# Fitting a minibinder to the strands of a DUF3127 protein

The surface we are looking at is a stretch of beta strands and neighbouring loops on a DUF3127 domain-containing protein from the Bacteroidota/Chlorobiota group. It offers hydrophobic side chains, exposed backbone and a scattering of charges. Our 81-residue minibinder covers it with the first and third of its three helices.

Here is the target: MSFEIKGKVLKILDEQTGASKNGEWKRKDFVIETAEAYPKKICFSLWNDKIKQLETEAVEIGDEVRVMFNVASREYNGKWYNDITAYQIDNITRKEQEKGGIISPQPENEIINFDILASEEQDDDLPF

And here is the starting binder: SKERRERLRALLAMREQMESMKRELPKDEKEFSEMLRDFERDMERFKNGDEAAFDNALATFLVYLQFYGEAAEEEEEAESQ

The predicted pose of the binder on its target:
Amino acid sequence: MSFEIKGKVLKILDEQTGASKNGEWKRKDFVIETAEAYPKKICFSLWNDKIKQLETEAVEIGDEVRVMFNVASREYNGKWYNDITAYQIDNITRKEQEKGGIISPQPENEIINFDILASEEQDDDLPF
Amino acid sequence: SKERRERLRALLAMREQMESMKRELPKDEKEFSEMLRDFERDMERFKNGDEAAFDNALATFLVYLQFYGEAAEEEEEAESQ
Repeated sequence: MSFEIKGKVLKILDEQTGASKNGEWKRKDFVIETAEAYPKKICFSLWNDKIKQLETEAVEIGDEVRVMFNVASREYNGKWYNDITAYQIDNITRKEQEKGGIISPQPENEIINFDILASEEQDDDLPF
Repeated sequence: SKERRERLRALLAMREQMESMKRELPKDEKEFSEMLRDFERDMERFKNGDEAAFDNALATFLVYLQFYGEAAEEEEEAESQ
């Protein structure tokens, strides 16, 4: 089953590695906290190439993220095995910063916009 | 809608899985019973049109899975002693 959920990043755990008959694997876990009335802590696993998303989405502790994940559950010999695997992360906090033009050498808003030059010089309703 | 039916089907499957998992662990685990009741409450809210209840129920299910994994590990350690 495939789902999505939002939350604030609480922890990013160390990468783990190992070997299997299919080659070497990498796993990196991270924990989010939901913003519900009763916040819940959920640990997701990123595997192999998906781990790169922490870097490409610039995920840091405290960021709000949307996690797309799968739940795979199997019952074997009377015991359940459950895997909560993230396959995509959207960094909501970082996305807001990028819309603000962080790459621009002008740290304040784009004052050179056409609207600013036209309306600010008139000074009709505002003290500025 | 098709999305709403798929979500309801998913919640019903989650509840069945939670019930099956509870049967495999010691019955005195009060936390499993509480989470299952919370899940069922949110599922009923979803059935009654509260769409936000889906995310609440989903979060409860994920916590339940994590708690089950911890309990299962503790049981294996106890048996190996």

Every structure and outcome you will see is computed, and none has been checked by experiment.

At the outset, binder helix 1 runs from the target's F3 to its W80, while helix 3 lies across target K40, I42, F69, N82 and I84. At each step, a script makes substitutions in the template, meaning the best design so far, and we compare the two.

## Helix 3 and the target backbone

We begin with F32→L + N56→S + Q66→N + G69→N, and the design ranks higher. Binder G69 had no stable contact, whereas asparagine hydrogen-bonds to both the backbone and side chain of target N82. Binder N66 keeps glutamine's bond to the target backbone at C43 but gives up the one at K41. Binder position 56 trades contact with target E36 for a hydrogen bond to K40, and position 32 stays off the interface. The new bonds to N82 plausibly help, though we cannot separate the substitutions. All four enter the template.

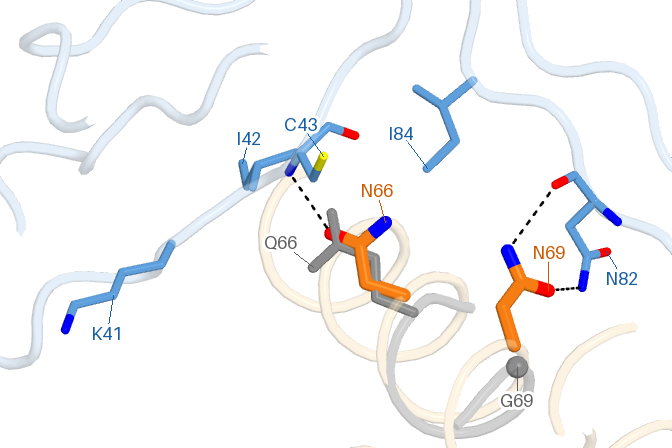
Q66→N and G69→N, with old side chains in gray, new ones in orange, and target K41, I42, C43, N82 and I84 in blue. In every panel, a dashed line is a polar contact in that particular model; only those that persist from model to model count as bonds in the text.

## Around the target's F3 and W80

M21→I + F54→G gives a far poorer predicted binder. Binder M21 rested against target W80, but isoleucine only grazes N82. Glycine removes the ring that lay on target F3, and it generally destabilizes helices. New contacts elsewhere apparently cannot compensate.

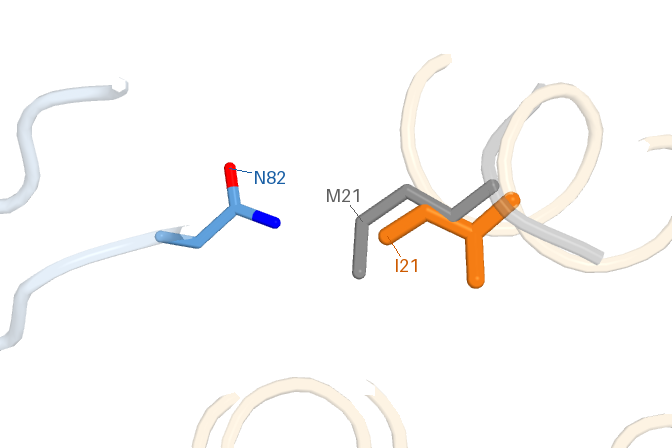
M21→I beside target N82, with the old binder laid onto the new pose.

With Q17→Y + N66→F, predicted binding is weaker. Tyrosine preserves the hydrogen bonds to target S73 and N82, but binder positions 17, 21 and 24 all lose contact with target W80. Phenylalanine has no polar group to continue the bond to the target's C43 backbone. Either loss could matter.

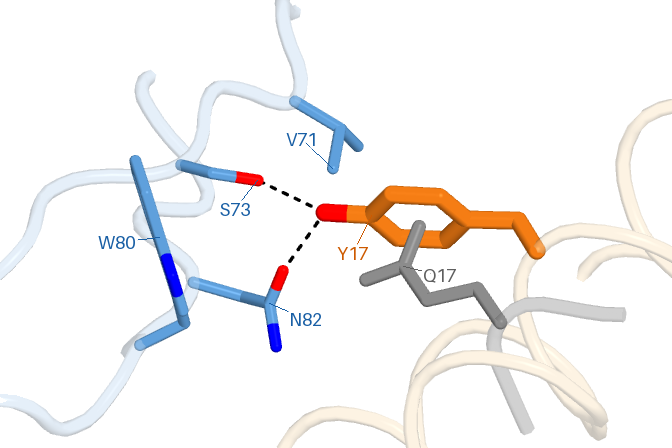
Q17→Y among target V71, S73, W80 and N82.

The next step, M14→Y + S56→R, ranks about level with the template, which we keep. Tyrosine covers target F3 as methionine did. Arginine lies against target E36 and bonds to K40 through its own backbone, so the interactions seem mostly to be exchanged for equivalents.

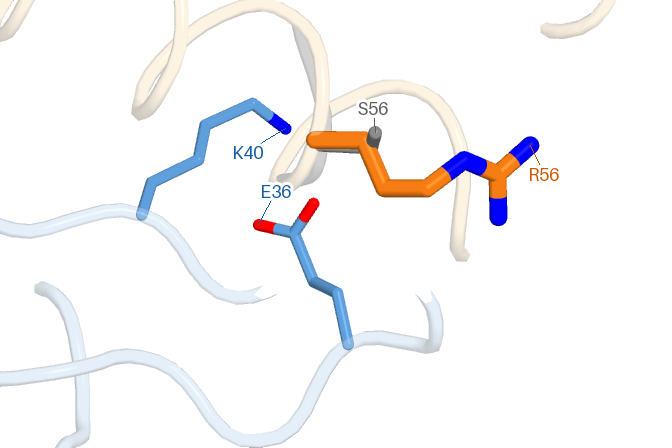
S56→R beside target E36 and K40.

E24→D + F61→L is predicted to weaken binding greatly. Aspartate behaves much like glutamate, bonding to target W80 while sitting near the like charge of target E75. Leucine, however, loses phenylalanine's contact with target V71, which makes it the likelier cause. Hydrogen bonds from binder Q17 to target N82, and from binder Y68 to the target's W80 backbone, also disappear.

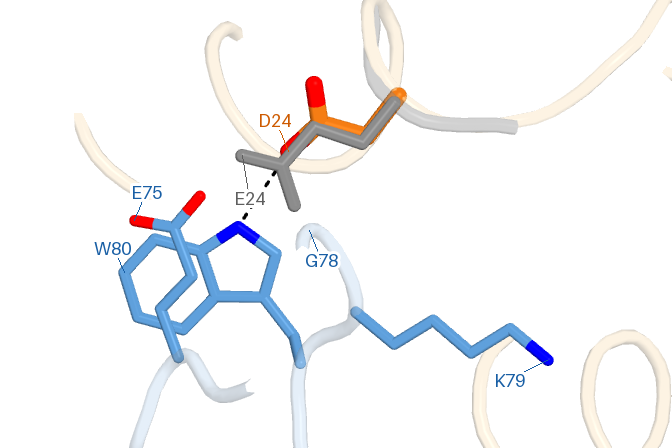
E24→D near target E75, G78, K79 and W80.

## The middle of the sheet

Now take L62→I + L65→R, which ranks far lower. In the template, binder L62 nestles among target I42, F44, F69 and I84, and binder L65 lies on target N82 and I84. The variant cannot be placed reliably, so we have no new contacts to read. A charge beside hydrophobic residues, or a differently branched side chain among them, could spoil the fit.

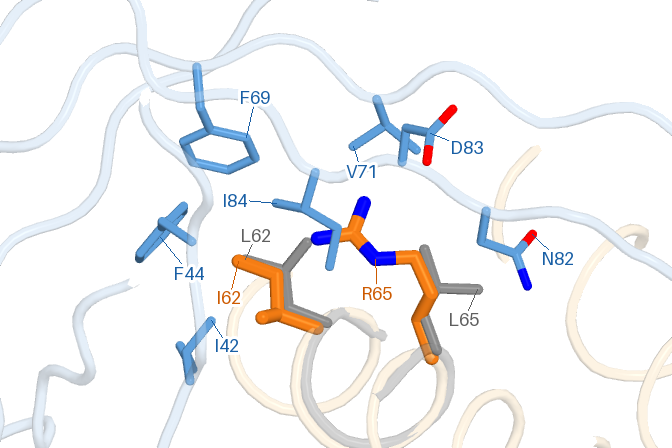
L62→I and L65→R laid onto the earlier pose, near target I42, F44, F69, N82 and I84.

Predicted binding is also much weaker with L58→R + A59→I. Binder L58 touched target F3 and F69, and binder A59 sat against target K40. Again, no dependable binding position emerges. Arginine would presumably be costly to bury in leucine's place, and isoleucine may need more room than alanine leaves.

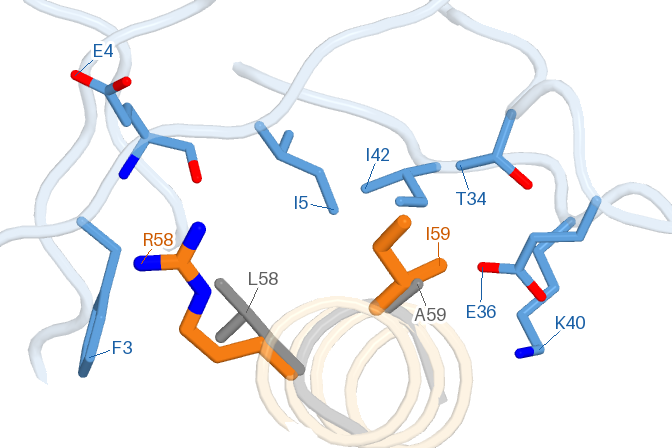
L58→R and A59→I laid onto the earlier pose, near target F3, I5, T34, K40 and I42.

## Helix 1 and the target's S73 to N82 segment

M21→V + F54→V ranks far below the template. Binder position 21 again leaves target W80 and merely brushes N82, while position 54 loses target F3. Binder E24 and S56 lose their hydrogen bonds too. Both valines probably lack the necessary reach, but we cannot say which costs more.

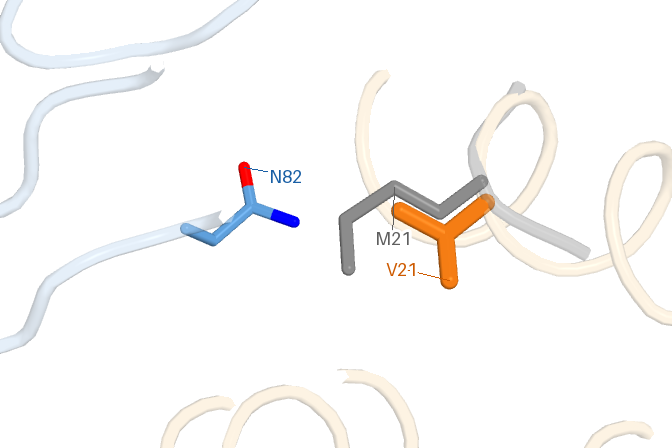
M21→V beside target N82, with the old binder laid onto the new pose.

E24→S + V63→A is predicted to strengthen binding. Serine gives up the hydrogen bond to target W80 and only skims that residue and G78, but it removes a negative charge near target E75. Alanine makes lighter contact with target K40 than valine did, and binder S56 loses its bond to that lysine. Relief of repulsion or crowding may outweigh these losses. This design becomes the template.

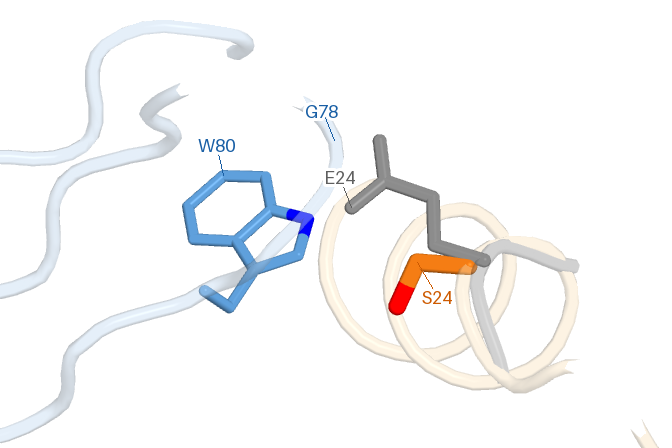
E24→S near target G78 and W80, with the old binder laid onto the new pose.

From there, Q17→D + M21→Q yields a better predicted binder. Binder Q17 had bonded to target S73 and N82 and touched W80, and aspartate keeps only the S73 bond. The new glutamine at 21 takes over the bond to N82 while lying on W80, as methionine did. Elsewhere, binder A10 meets target F3, binder L58 reaches target I5, and binder E75 pairs with target K79, although binder S20 loses a bond to W80. The new division of labour may seat the helices better, and both substitutions are carried forward.

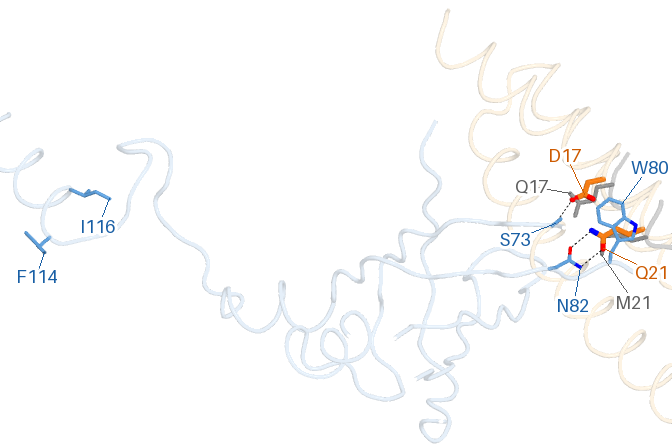
Q17→D and M21→Q with target S73, W80, N82, F114 and I116.

## Over the target's V71, N82 and I84

T60→I + F61→Q + L65→I + N66→S ranks much lower. Binder position 60 remains marginal, and I65 retains leucine's partners, target N82 and I84. The clearer changes are that glutamine hardly reaches target V71 and serine drops the bond to the target's C43 backbone. I would suspect those two, although neither is tested alone.

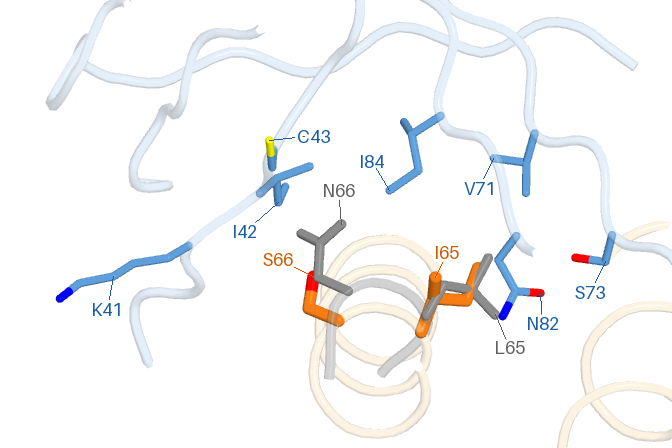
L65→I and N66→S among target K41, C43, V71, N82 and I84.

For A63→F + L65→M, predicted binding is weaker. Phenylalanine makes fuller contact with target K40 than alanine did. Methionine stays on target N82, adding a hydrogen bond from its backbone, but leaves I84. Contact with a flexible lysine may be a poor trade for that hydrophobic packing.

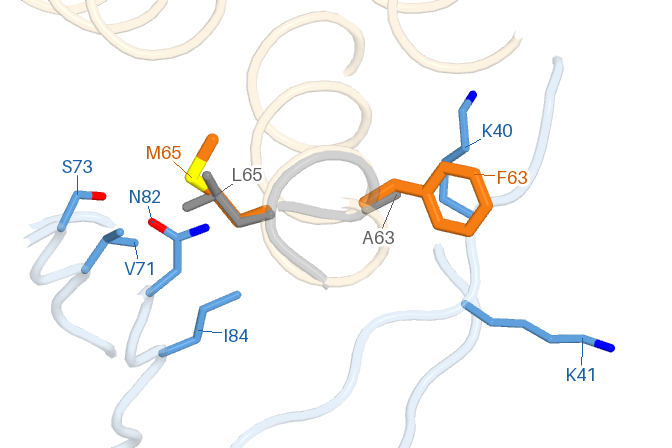
A63→F and L65→M near target K40, K41, N82 and I84.

S20→D + F61→Y leaves the ranking essentially unchanged, and the template stays. Aspartate touches target W80 less than serine did, and tyrosine only brushes target V71 and S73. Since leucine and glutamine at binder position 61 both appeared in far poorer designs, an aromatic ring may be what counts, though the contacts alone do not show why.

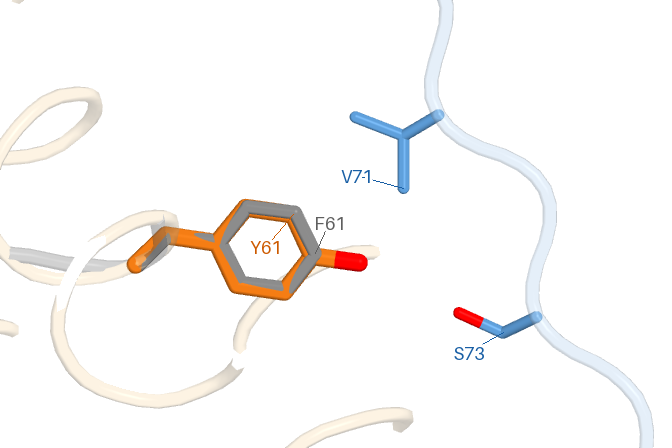
F61→Y beside target V71 and S73.

F54→I + L65→H makes a much poorer predicted binder. Isoleucine loses target F3, just as glycine and valine did. Histidine still meets target N82 and I84, but the binder shifts, taking its L58 off target I5 and F69 and its Q21 off target W80. Either the missing ring at 54 or the more polar residue at 65 could start that movement.

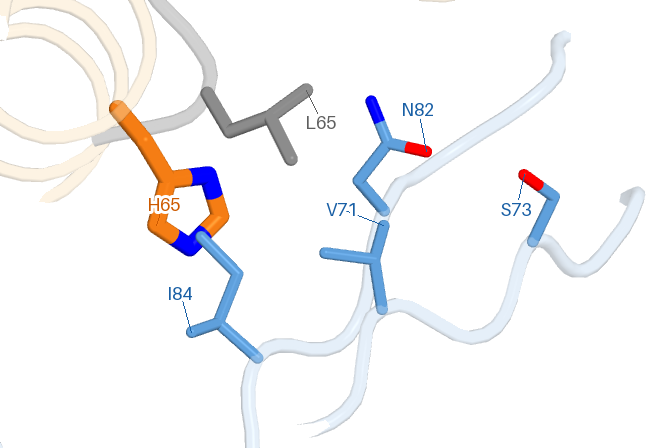
L65→H among target V71, S73, N82 and I84.

## The flanks at target K40 and W80

D17→E + A59→L is predicted to weaken binding sharply. Glutamate, one carbon longer, lies on target W80 and no longer bonds to S73. Leucine adds target I5 and T34 to alanine's contact with K40, yet binder L58 loses target F69 and binder L65 loses target I84. Extra bulk at 59 may be propping helix 3 away from the sheet.

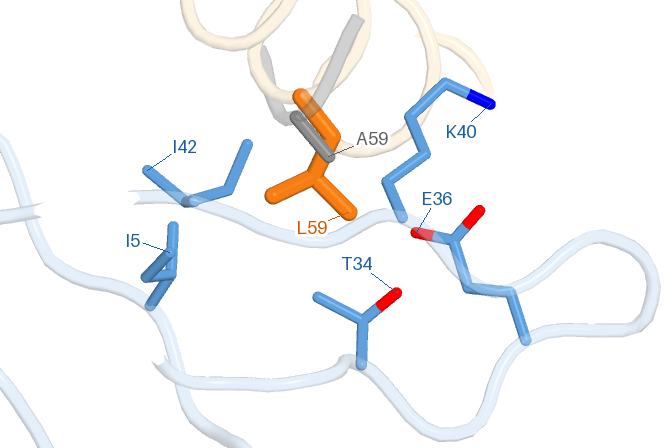
A59→L among target I5, T34, E36, K40 and I42.

With S20→G + T60→Q, predicted binding holds about steady, so neither is adopted. Glycine gives up most of serine's contact with target W80, while glutamine turns a glancing touch on target K40 into packing and a hydrogen bond. The effects may cancel, or both may be small.

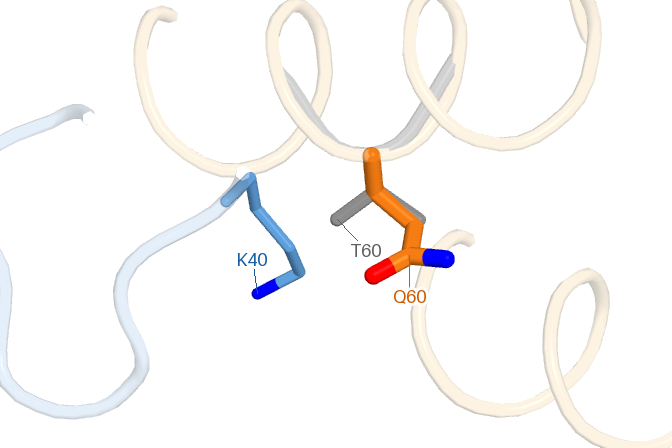
T60→Q beside target K40.

## From the hydrophobic patch to target N82

E6→M + R7→W + Q21→Y + L62→W ranks far lower. Binder E6 and R7 only grazed target M1, whereas binder Q21 engaged target W80 and N82, and binder L62 sat among target I42, F69 and I84. The variant's placement is too uncertain to interpret. Tryptophan may overfill the space at 62, but any of the four could contribute.

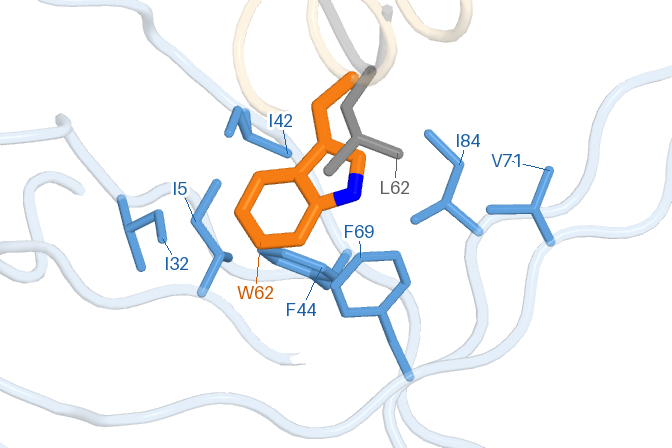
L62→W laid onto the earlier pose, among target I5, I32, I42, F44, F69, V71 and I84.

Predicted binding is far weaker after Q21→A + E79→Q. Alanine reaches neither W80 nor N82 on the target, and neutral glutamine ends the salt bridge from binder E79 to target K79. Binder F61 also leaves target V71, and binder Y68 loses its bond to the W80 backbone, suggesting that this whole side loosens.

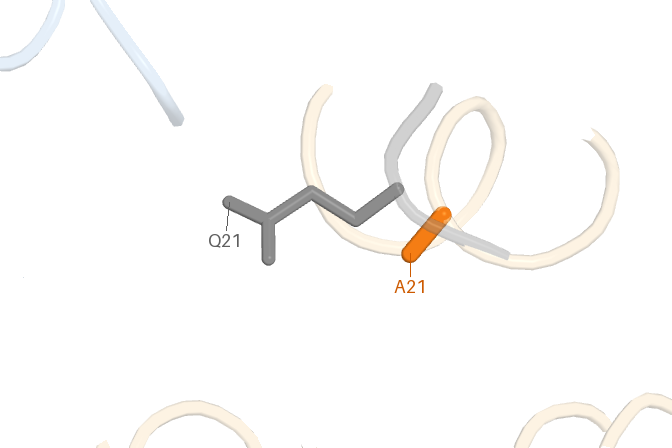
Q21→A, with the old binder laid onto the new pose and no target residue near enough to draw.

L65→Q + N69→D is a far poorer predicted binder. Binder L65 covered target N82 and I84, while binder N69 bonded to the backbone and side chain of N82. We have no trustworthy arrangement for the variant. Glutamine brings polarity to a hydrophobic contact, and aspartate lacks asparagine's hydrogen-bond donor, so either could be responsible.

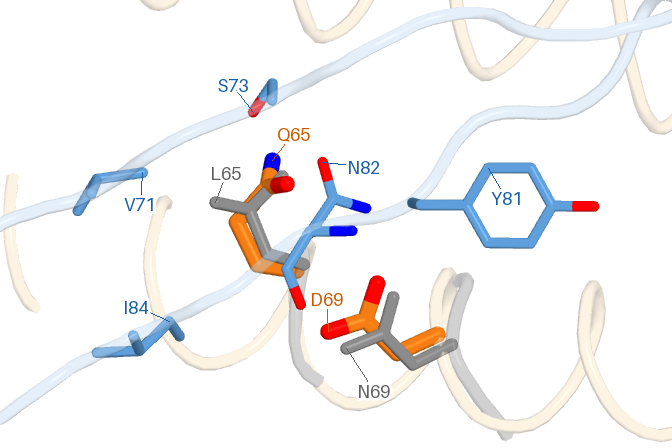
L65→Q and N69→D laid onto the earlier pose, near target V71, S73, Y81, N82 and I84.

## The whole interface

The best design overall carries Q17→D + M21→Q + E24→S + F32→L + N56→S + V63→A + Q66→N + G69→N. It ranks far higher than the start, and its interface is predicted with confidence.

Here is its sequence: SKERRERLRALLAMREDMESQKRSLPKDEKELSEMLRDFERDMERFKNGDEAAFDSALATFLAYLNFYNEAAEEEEEAESQ

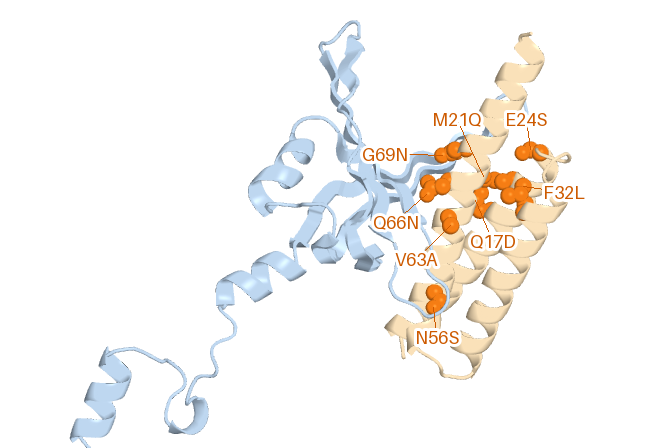
The final complex, with the target pale blue, the binder pale orange, and side chains that differ from the start as orange spheres.

So what does this target want? Our substitutions always came in groups, so each preference is an inference. The predictions favor a hydrophobic face on binder helix 3: phenylalanine at 54 against target F3, an aromatic ring at 61 near target V71, and leucines at 58, 62 and 65 across the patch that includes target I42, F69 and I84. Beside these, binder positions 59 and 63 do best as small alanines.

Around that face, the predictions favor polar side chains of suitable length. Binder asparagines at 66 and 69 bond to the target backbone at C43 and N82, and binder Y68 does so at W80. On helix 1, aspartate at 17 meets target S73, and glutamine at 21 spans target W80 and N82. Glutamates at binder positions 75 and 79 complement target K79, while positions 14, 20, 56 and 60 appear more forgiving.

The predictions argue against replacing the central leucines with charged, polar or oversized residues, shrinking binder positions 21, 54 or 61, adding bulk at 59, or keeping an acid at 24 beside target E75. They favor a binder whose hydrophobic face stays seated, even at the price of a few contacts around the edge.